Mutations in a minibinder designed against Cys-tRNA(Pro)/Cys-tRNA(Cys) deacylase

The target was a bacterial Cys-tRNA(Pro)/Cys-tRNA(Cys) deacylase.

Target sequence: MSNKTAKTNAVRILDTNNISYELREYEVDEEHIDALHVANSLSVNPEGIYKTLVLKGNVEPFLVAVIPANTHLDMKKFAKVSGNKNCEMLPLKDLLNVTGYIRGGCSPIGMKKQFPTYIEELAILQDQICISAGKRGLQIILNPEDLKNLIEAKFEDITQFDS

Starting binder sequence: MSSEERRQRLARRFHEYHFQRAFDRANKDNPEEAREFYRALKAVLETGSEADFARFVALYQRLQ

Co-folded model of the target and the binder:
């Protein structure tokens, strides 16, 4: 029997579009949420763990960045590639209303509306990346090109190295 | 920016962000393959050629 019910909106969309993916569960530890801890919990390489950030732009009201969890978004690069003069992080209080997801469970797949989405181009090097399934403690592992095409994202240089 | 320069930039960013962890992980399991991985990365940094990039990506993905 095939998977007959999507457990989150993100998973339902993957099933509907016949996208290959794996689901991995991990125990949520609100005191240890860094990429290395998540990677160890999921038995996946840390460079493949991606976080989803939602931003406001001066041209685009809402924007999405998908970047390696152990990196930082470069605001200047992101504003430029997204066609905005400036961008700022979406306040946490607005996340549920804008995306339909809560903090720690925000997937780039299946938000309430389709927003312009940019994936860090280092993802091209990965066979698979790990993103939120839209629920805390549940991750999707899938091919980054499949993700890009599914959510109509662009691969761009949007992260910064702190040295 | 040329395609070669873009591939070199991507290799440099990989080196800065991910290489050390990936190399150490590979070196524990298969030191010979880890050395090939490092040589493949160096080749992309030097040439940016499509062939060097493809080899580097294939080796990296195999090591995961």

All structures and outcomes were computed rather than measured, with each effect judged by comparing predicted interfaces.

(1) The starting binder received Arg13→Tyr, Phe14→Ile and His18→Lys, all in helix 1. Arg13 formed salt bridges with target Glu120 and Asp157, Phe14 lay against target Leu125, and His18 touched target Glu47 and Pro68. The mutant was predicted to bind far worse and was discarded. It could not be placed reliably on the target. Losing the salt bridges may have contributed, but the mutations were not separated.

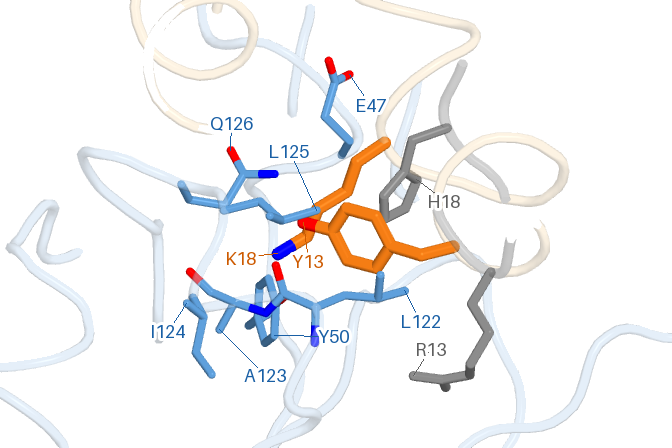
Arg13→Tyr and His18→Lys are overlaid on the earlier pose, with old side chains gray, new ones orange, and target residues, including Glu47, Leu122 and Leu125, blue. In every panel, a dashed line is a polar contact in that particular model; the text follows the consensus of the predictions, so the two can differ.

(2) Arg13→Tyr was next combined with Arg25→Phe and Tyr60→Val. Arg25, in helix 1, made a salt bridge with target Glu47 and a hydrogen bond to Asn45, while Tyr60, in helix 3, hydrogen-bonded to target Glu47 and Gln126. This combination was computed to be strongly unfavorable, and the starting design remained the running best. No dependable complex emerged, perhaps because several acidic target residues lost their partners at once.

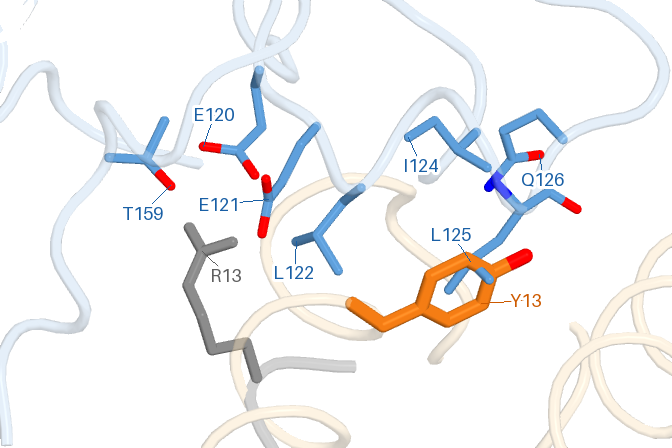
Arg13→Tyr is superimposed on the earlier pose near target Glu120, Glu121, Leu122 and Thr159.

(3) Phe14→Tyr added a hydroxyl to the ring resting on target Leu125. It was expected to reduce affinity greatly and was not kept. Tyr14 still touched Leu125, and binder Arg6 gained a hydrogen bond to the backbone of target Phe155. However, binder Tyr17 and Arg25 lost hydrogen bonds to target Gln160 and Asn45, respectively, and binder Arg21 left target Pro46. Accommodating a polar group here may have shifted the helix.

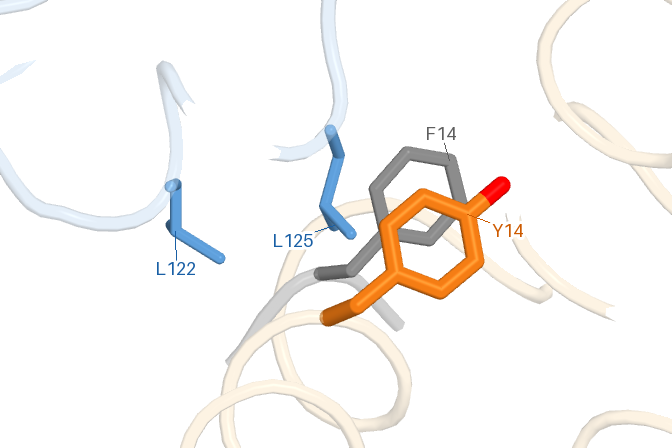
Phe14→Tyr is shown beside target Leu122 and Leu125.

(4) Arg9→His and Tyr17→Met were introduced in helix 1. Arg9 had a salt bridge with target Glu121; Tyr17 lay against target Thr71, Leu122, Gln160 and Phe161 and hydrogen-bonded to the backbone from Thr159 to Phe161. Predicted to bind better, this mutant became the running best. His9 hydrogen-bonded to target Glu121 and Asp157, and Met17 retained contact with Thr71, Leu122 and Phe161 without the backbone bonds. The gain could reflect the new histidine bonds, the fit of a flexible nonpolar methionine, or both.

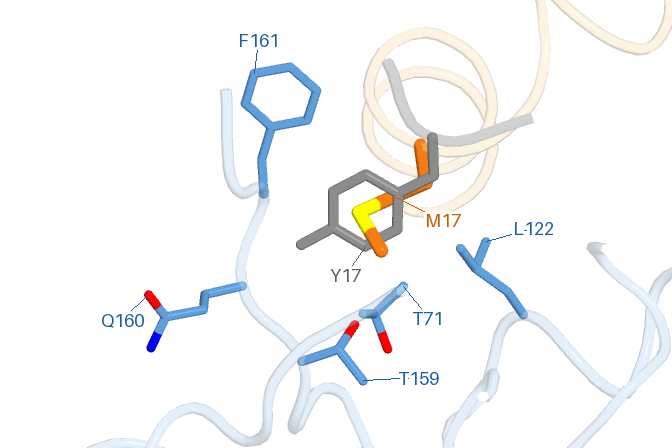
Tyr17→Met is shown among target Thr71, Leu122, Thr159, Gln160 and Phe161.

(5) Phe56→Tyr altered a helix 3 ring that contacted target Leu125. The mutation was computed to be highly unfavorable and was dropped. Tyr56 made no persistent contact with the target, suggesting that the hydroxyl was poorly tolerated in the nonpolar cluster around Leu125.

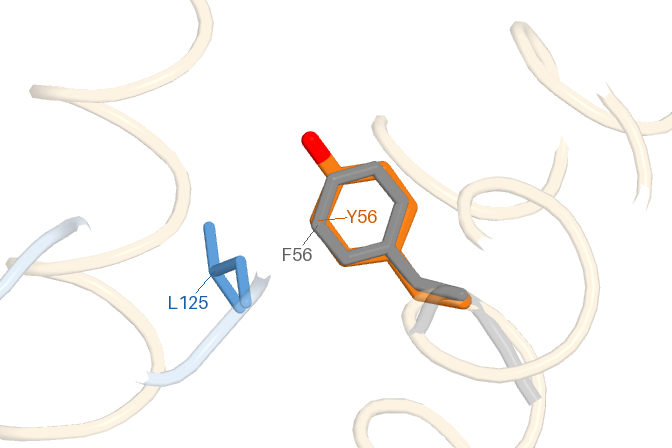
Phe56→Tyr is shown with target Leu125.

(6) The next mutant carried Arg21→Ala in helix 1 with Phe53→Asn and Gln61→Arg in helix 3. Arg21 touched target Pro46, Phe53 touched target Leu125, and Gln61 bonded to the Leu125 backbone while lying against target Asp127. These mutations were expected to reduce affinity sharply and were set aside. Ala21 lost steady contact and Asn53 only grazed Leu125, whereas Arg61 preserved the glutamine's interactions. Lost packing at positions 21 and 53 was therefore the likelier cause.

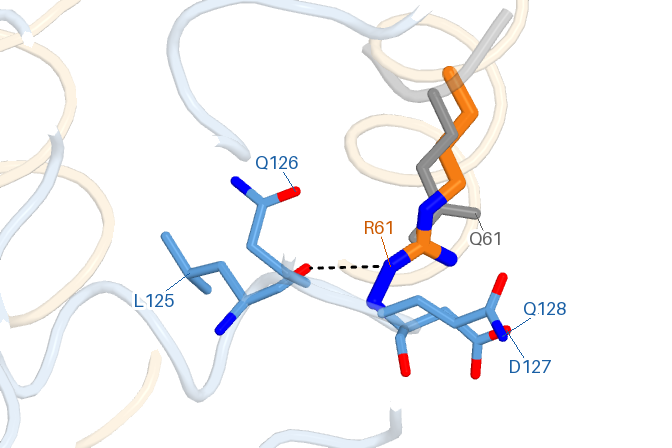
Gln61→Arg is shown near target Leu125, Gln126 and Asp127, with the earlier binder overlaid on the new pose.

(7) Met17→Arg put a charge where methionine met target Thr71, Leu122 and Phe161. The mutant was predicted to bind much worse, so methionine stayed. Arg17 hydrogen-bonded to target Thr159 and the Gln160 backbone but no longer touched Phe161, and binder His18 parted from target Pro68. The new bonds apparently did not repay the lost packing and the cost of a charge in a partly nonpolar site.

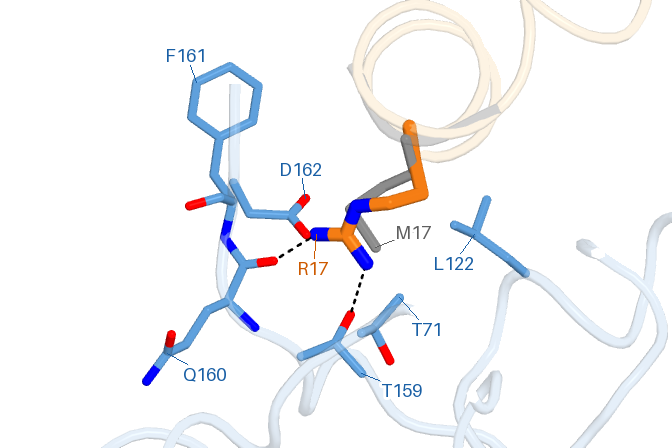
Met17→Arg is shown with target Thr71, Leu122 and Thr159 through Asp162.

(8) Ala22→Gly, Phe56→Met and Gln64→Glu were made together. Ala22, in helix 1, brushed target Glu47, Phe56 contacted target Leu125, and the terminal Gln64 hydrogen-bonded to target Asn45. The set was computed to be very unfavorable and was rejected. The binder's placement was too uncertain to assign contacts. Glycine may have weakened the helix, methionine may have covered Leu125 poorly, or glutamate may have been repelled by the acidic surface.

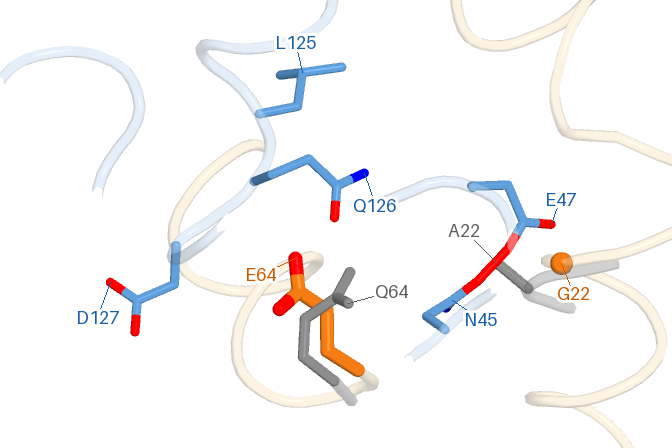
Gln64→Glu and Ala22→Gly are shown with target Asn45, Glu47 and Leu125 through Asp127.

(9) Helix 1 received His9→Trp, Leu10→Met and His18→Tyr. His9 bonded to target Glu121 and Asp157, Leu10 leaned on Glu121, and His18 met target Glu47 and Pro68. This mutant was predicted to bind far worse, leaving the running best unchanged. No reliable binding mode was found. Crowding by the larger rings was possible, but no single mutation could be blamed.

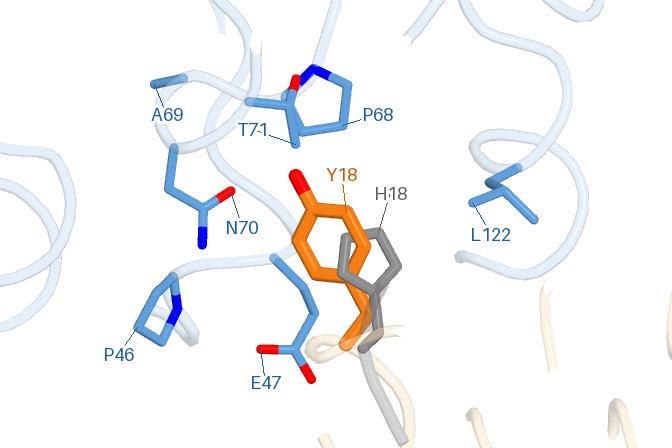
His18→Tyr is overlaid on the earlier pose near target Glu47, Pro68, Thr71 and Leu122.

(10) Phe14→Gln exchanged the ring against target Leu125 for a polar amide. On its own it was expected to reduce affinity severely, and Phe14 was retained. The model gave no trustworthy pose. Together with the tyrosine result, this suggested that position 14 needed a nonpolar side chain.

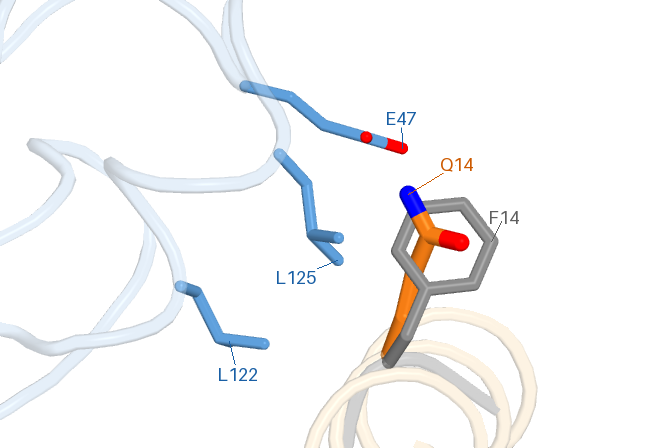
Phe14→Gln is shown with target Glu47, Leu122 and Leu125.

(11) Arg6→Glu was paired with Phe56→Tyr. Arg6, early in helix 1, formed a salt bridge with target Glu121, and Phe56 touched target Leu125. The pair was computed to be strongly unfavorable and was not carried forward. Glu6 had no lasting target contact, plausibly because Glu121 repelled it. Tyr56 did reach Leu125 this time, but because it had been unfavorable alone, the loss could not be assigned to the charge reversal.

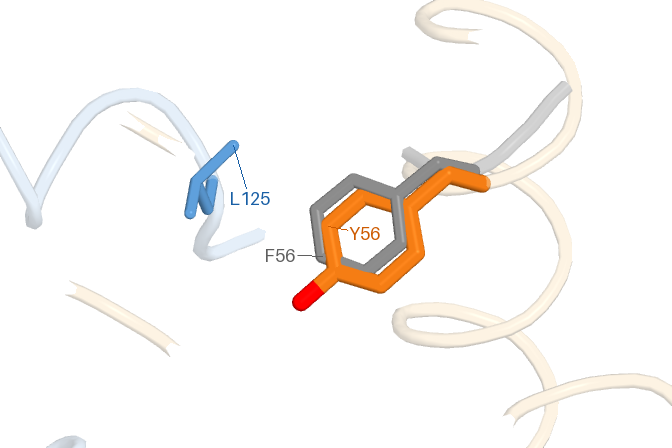
Phe56→Tyr in the double mutant is shown beside target Leu125.

(12) Arg6→Tyr replaced the same salt bridge partner of target Glu121 with a neutral aromatic residue. The mutation was expected to enhance affinity and entered the running best. Tyr6 hydrogen-bonded to Glu121 and lay against both it and target Ile124, although binder His9 lost its bond to target Asp157. Tyrosine probably suited this site by serving an acid and a neighboring nonpolar side chain together.

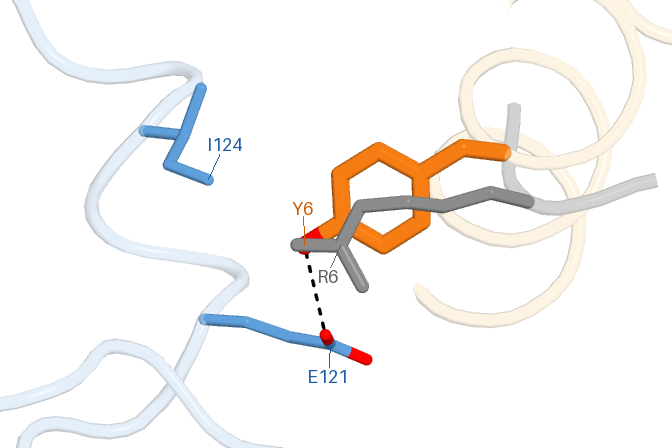
Arg6→Tyr is shown with target Glu121 and Ile124.

(13) Glu4→Arg, His18→Phe and Gln61→Arg were combined. Glu4, in helix 1, had no stable target contact; His18 touched target Glu47 and Pro68; and Gln61 bonded to the backbone of target Leu125 beside Asp127. The mutant was predicted to bind better, and all three mutations were carried forward. Arg4 remained off the interface, while Phe18 kept the histidine's contacts and also reached target Thr71 and Leu122. Arg61 bonded to the backbone of target Ile124, Leu125 and Gln126. Either broader nonpolar packing or the added bonds could have contributed.

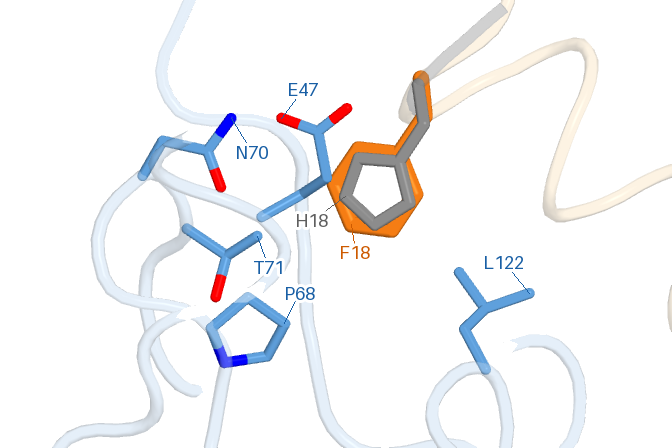
His18→Phe is shown among target Glu47, Pro68, Asn70, Thr71 and Leu122.

(14) Arg61→Gln reverted the residue that bonded to the target backbone from Ile124 to Gln126. Predicted affinity was essentially unchanged, and the running best kept arginine. Gln61 held only the Leu125 backbone bond and the contact with target Asp127. The extra bonds thus seemed to add little, making Phe18 the likelier source of the preceding gain, although it was not separated from Arg4.

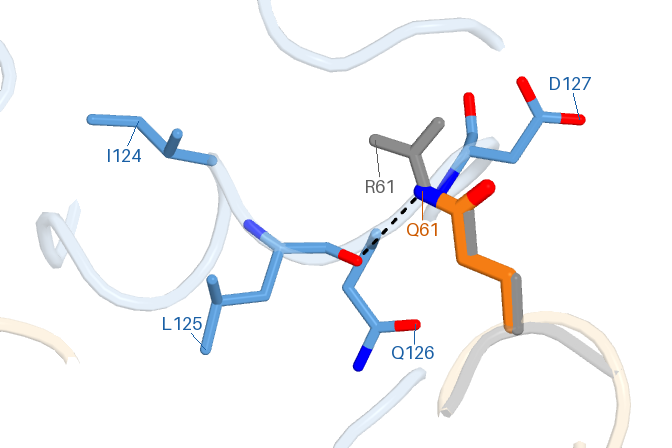
Arg61→Gln is shown beside target Ile124 through Asp127.

(15) Phe14→Trp enlarged the ring on target Leu125, and Arg25→Ala shortened the partner of target Asn45 and Glu47. Together they were expected to reduce affinity greatly, and neither was kept. Trp14 still met Leu125, but binder Phe56 no longer did, and Ala25 made no sustained target contact. The larger ring may have displaced its neighbor, while the missing salt bridge and hydrogen bond offered another explanation.

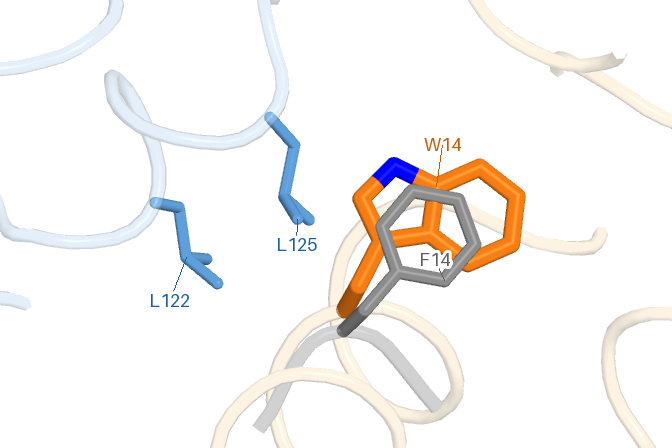
Phe14→Trp is shown with target Leu122 and Leu125.

(16) Leu10→Glu was made with Arg25→Tyr. Leu10 rested against target Glu121 and Ile124, and Arg25 engaged target Asn45 and Glu47. The mutant was computed to be highly unfavorable and was discarded. Its position on the target was unresolved. An acid beside Glu121 and the loss of a positive charge beside Glu47 were both plausible causes.

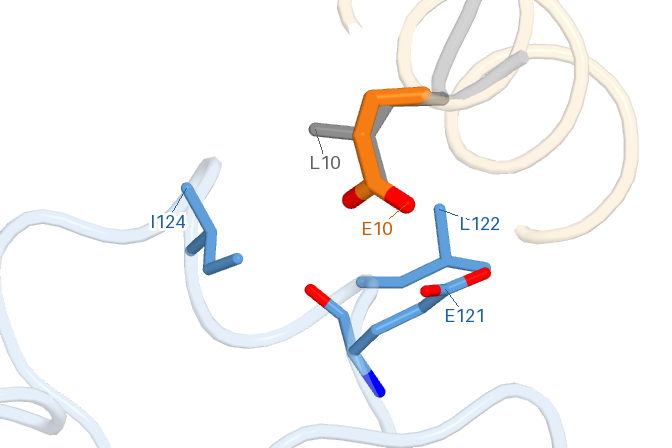
Leu10→Glu is superimposed on the earlier pose near target Glu121, Leu122 and Ile124.

The best design overall was mutant 13, which was predicted to bind far better than the starting design and had a confidently modelled interface. It carried Glu4→Arg, Arg6→Tyr, Arg9→His, Tyr17→Met, His18→Phe and Gln61→Arg.

Final binder sequence: MSSREYRQHLARRFHEMFFQRAFDRANKDNPEEAREFYRALKAVLETGSEADFARFVALYRRLQ

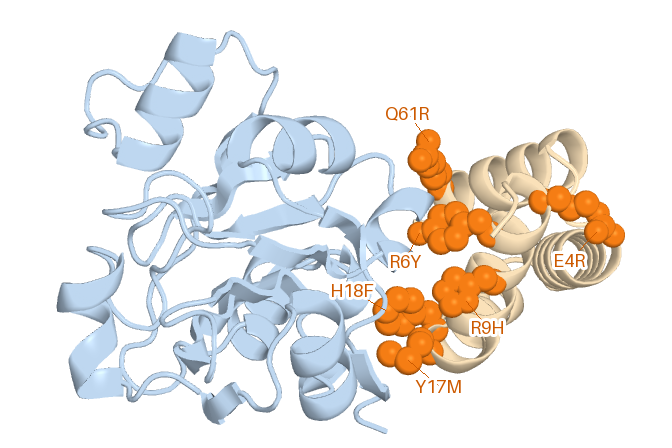
The final complex is shown with the target pale blue, the binder pale orange and the mutated side chains as orange spheres.

The predictions favored a nonpolar center built from helices 1 and 3. Binder Phe14, Phe53 and Phe56 gathered around target Leu125, Met17 and Phe18 covered target Thr71 and Leu122, and Leu10 met target Ile124. The clearest evidence concerned positions 14, 17 and 56, where single mutations that added polarity or charge were strongly unfavorable.

Around this center, the predictions favored hydrogen bond donors and positive charges facing the target's acids. Binder Tyr6 and His9 engaged target Glu121, Arg13 paired with target Glu120, Glu121 and Asp157, and Arg25 and Tyr60 engaged target Glu47. Tyrosine at position 6, offering both a hydrogen bond and packing, was the only gain traced to a single mutation; positions 13, 25 and 60 were changed only in combinations. Position 61 accepted either arginine or glutamine against the target backbone. The predictions argued against even an added hydroxyl on Phe14 or Phe56 and against arginine at position 17. Less directly, they also disfavored placing acids near target Glu121 or removing binder Arg13 or Arg25.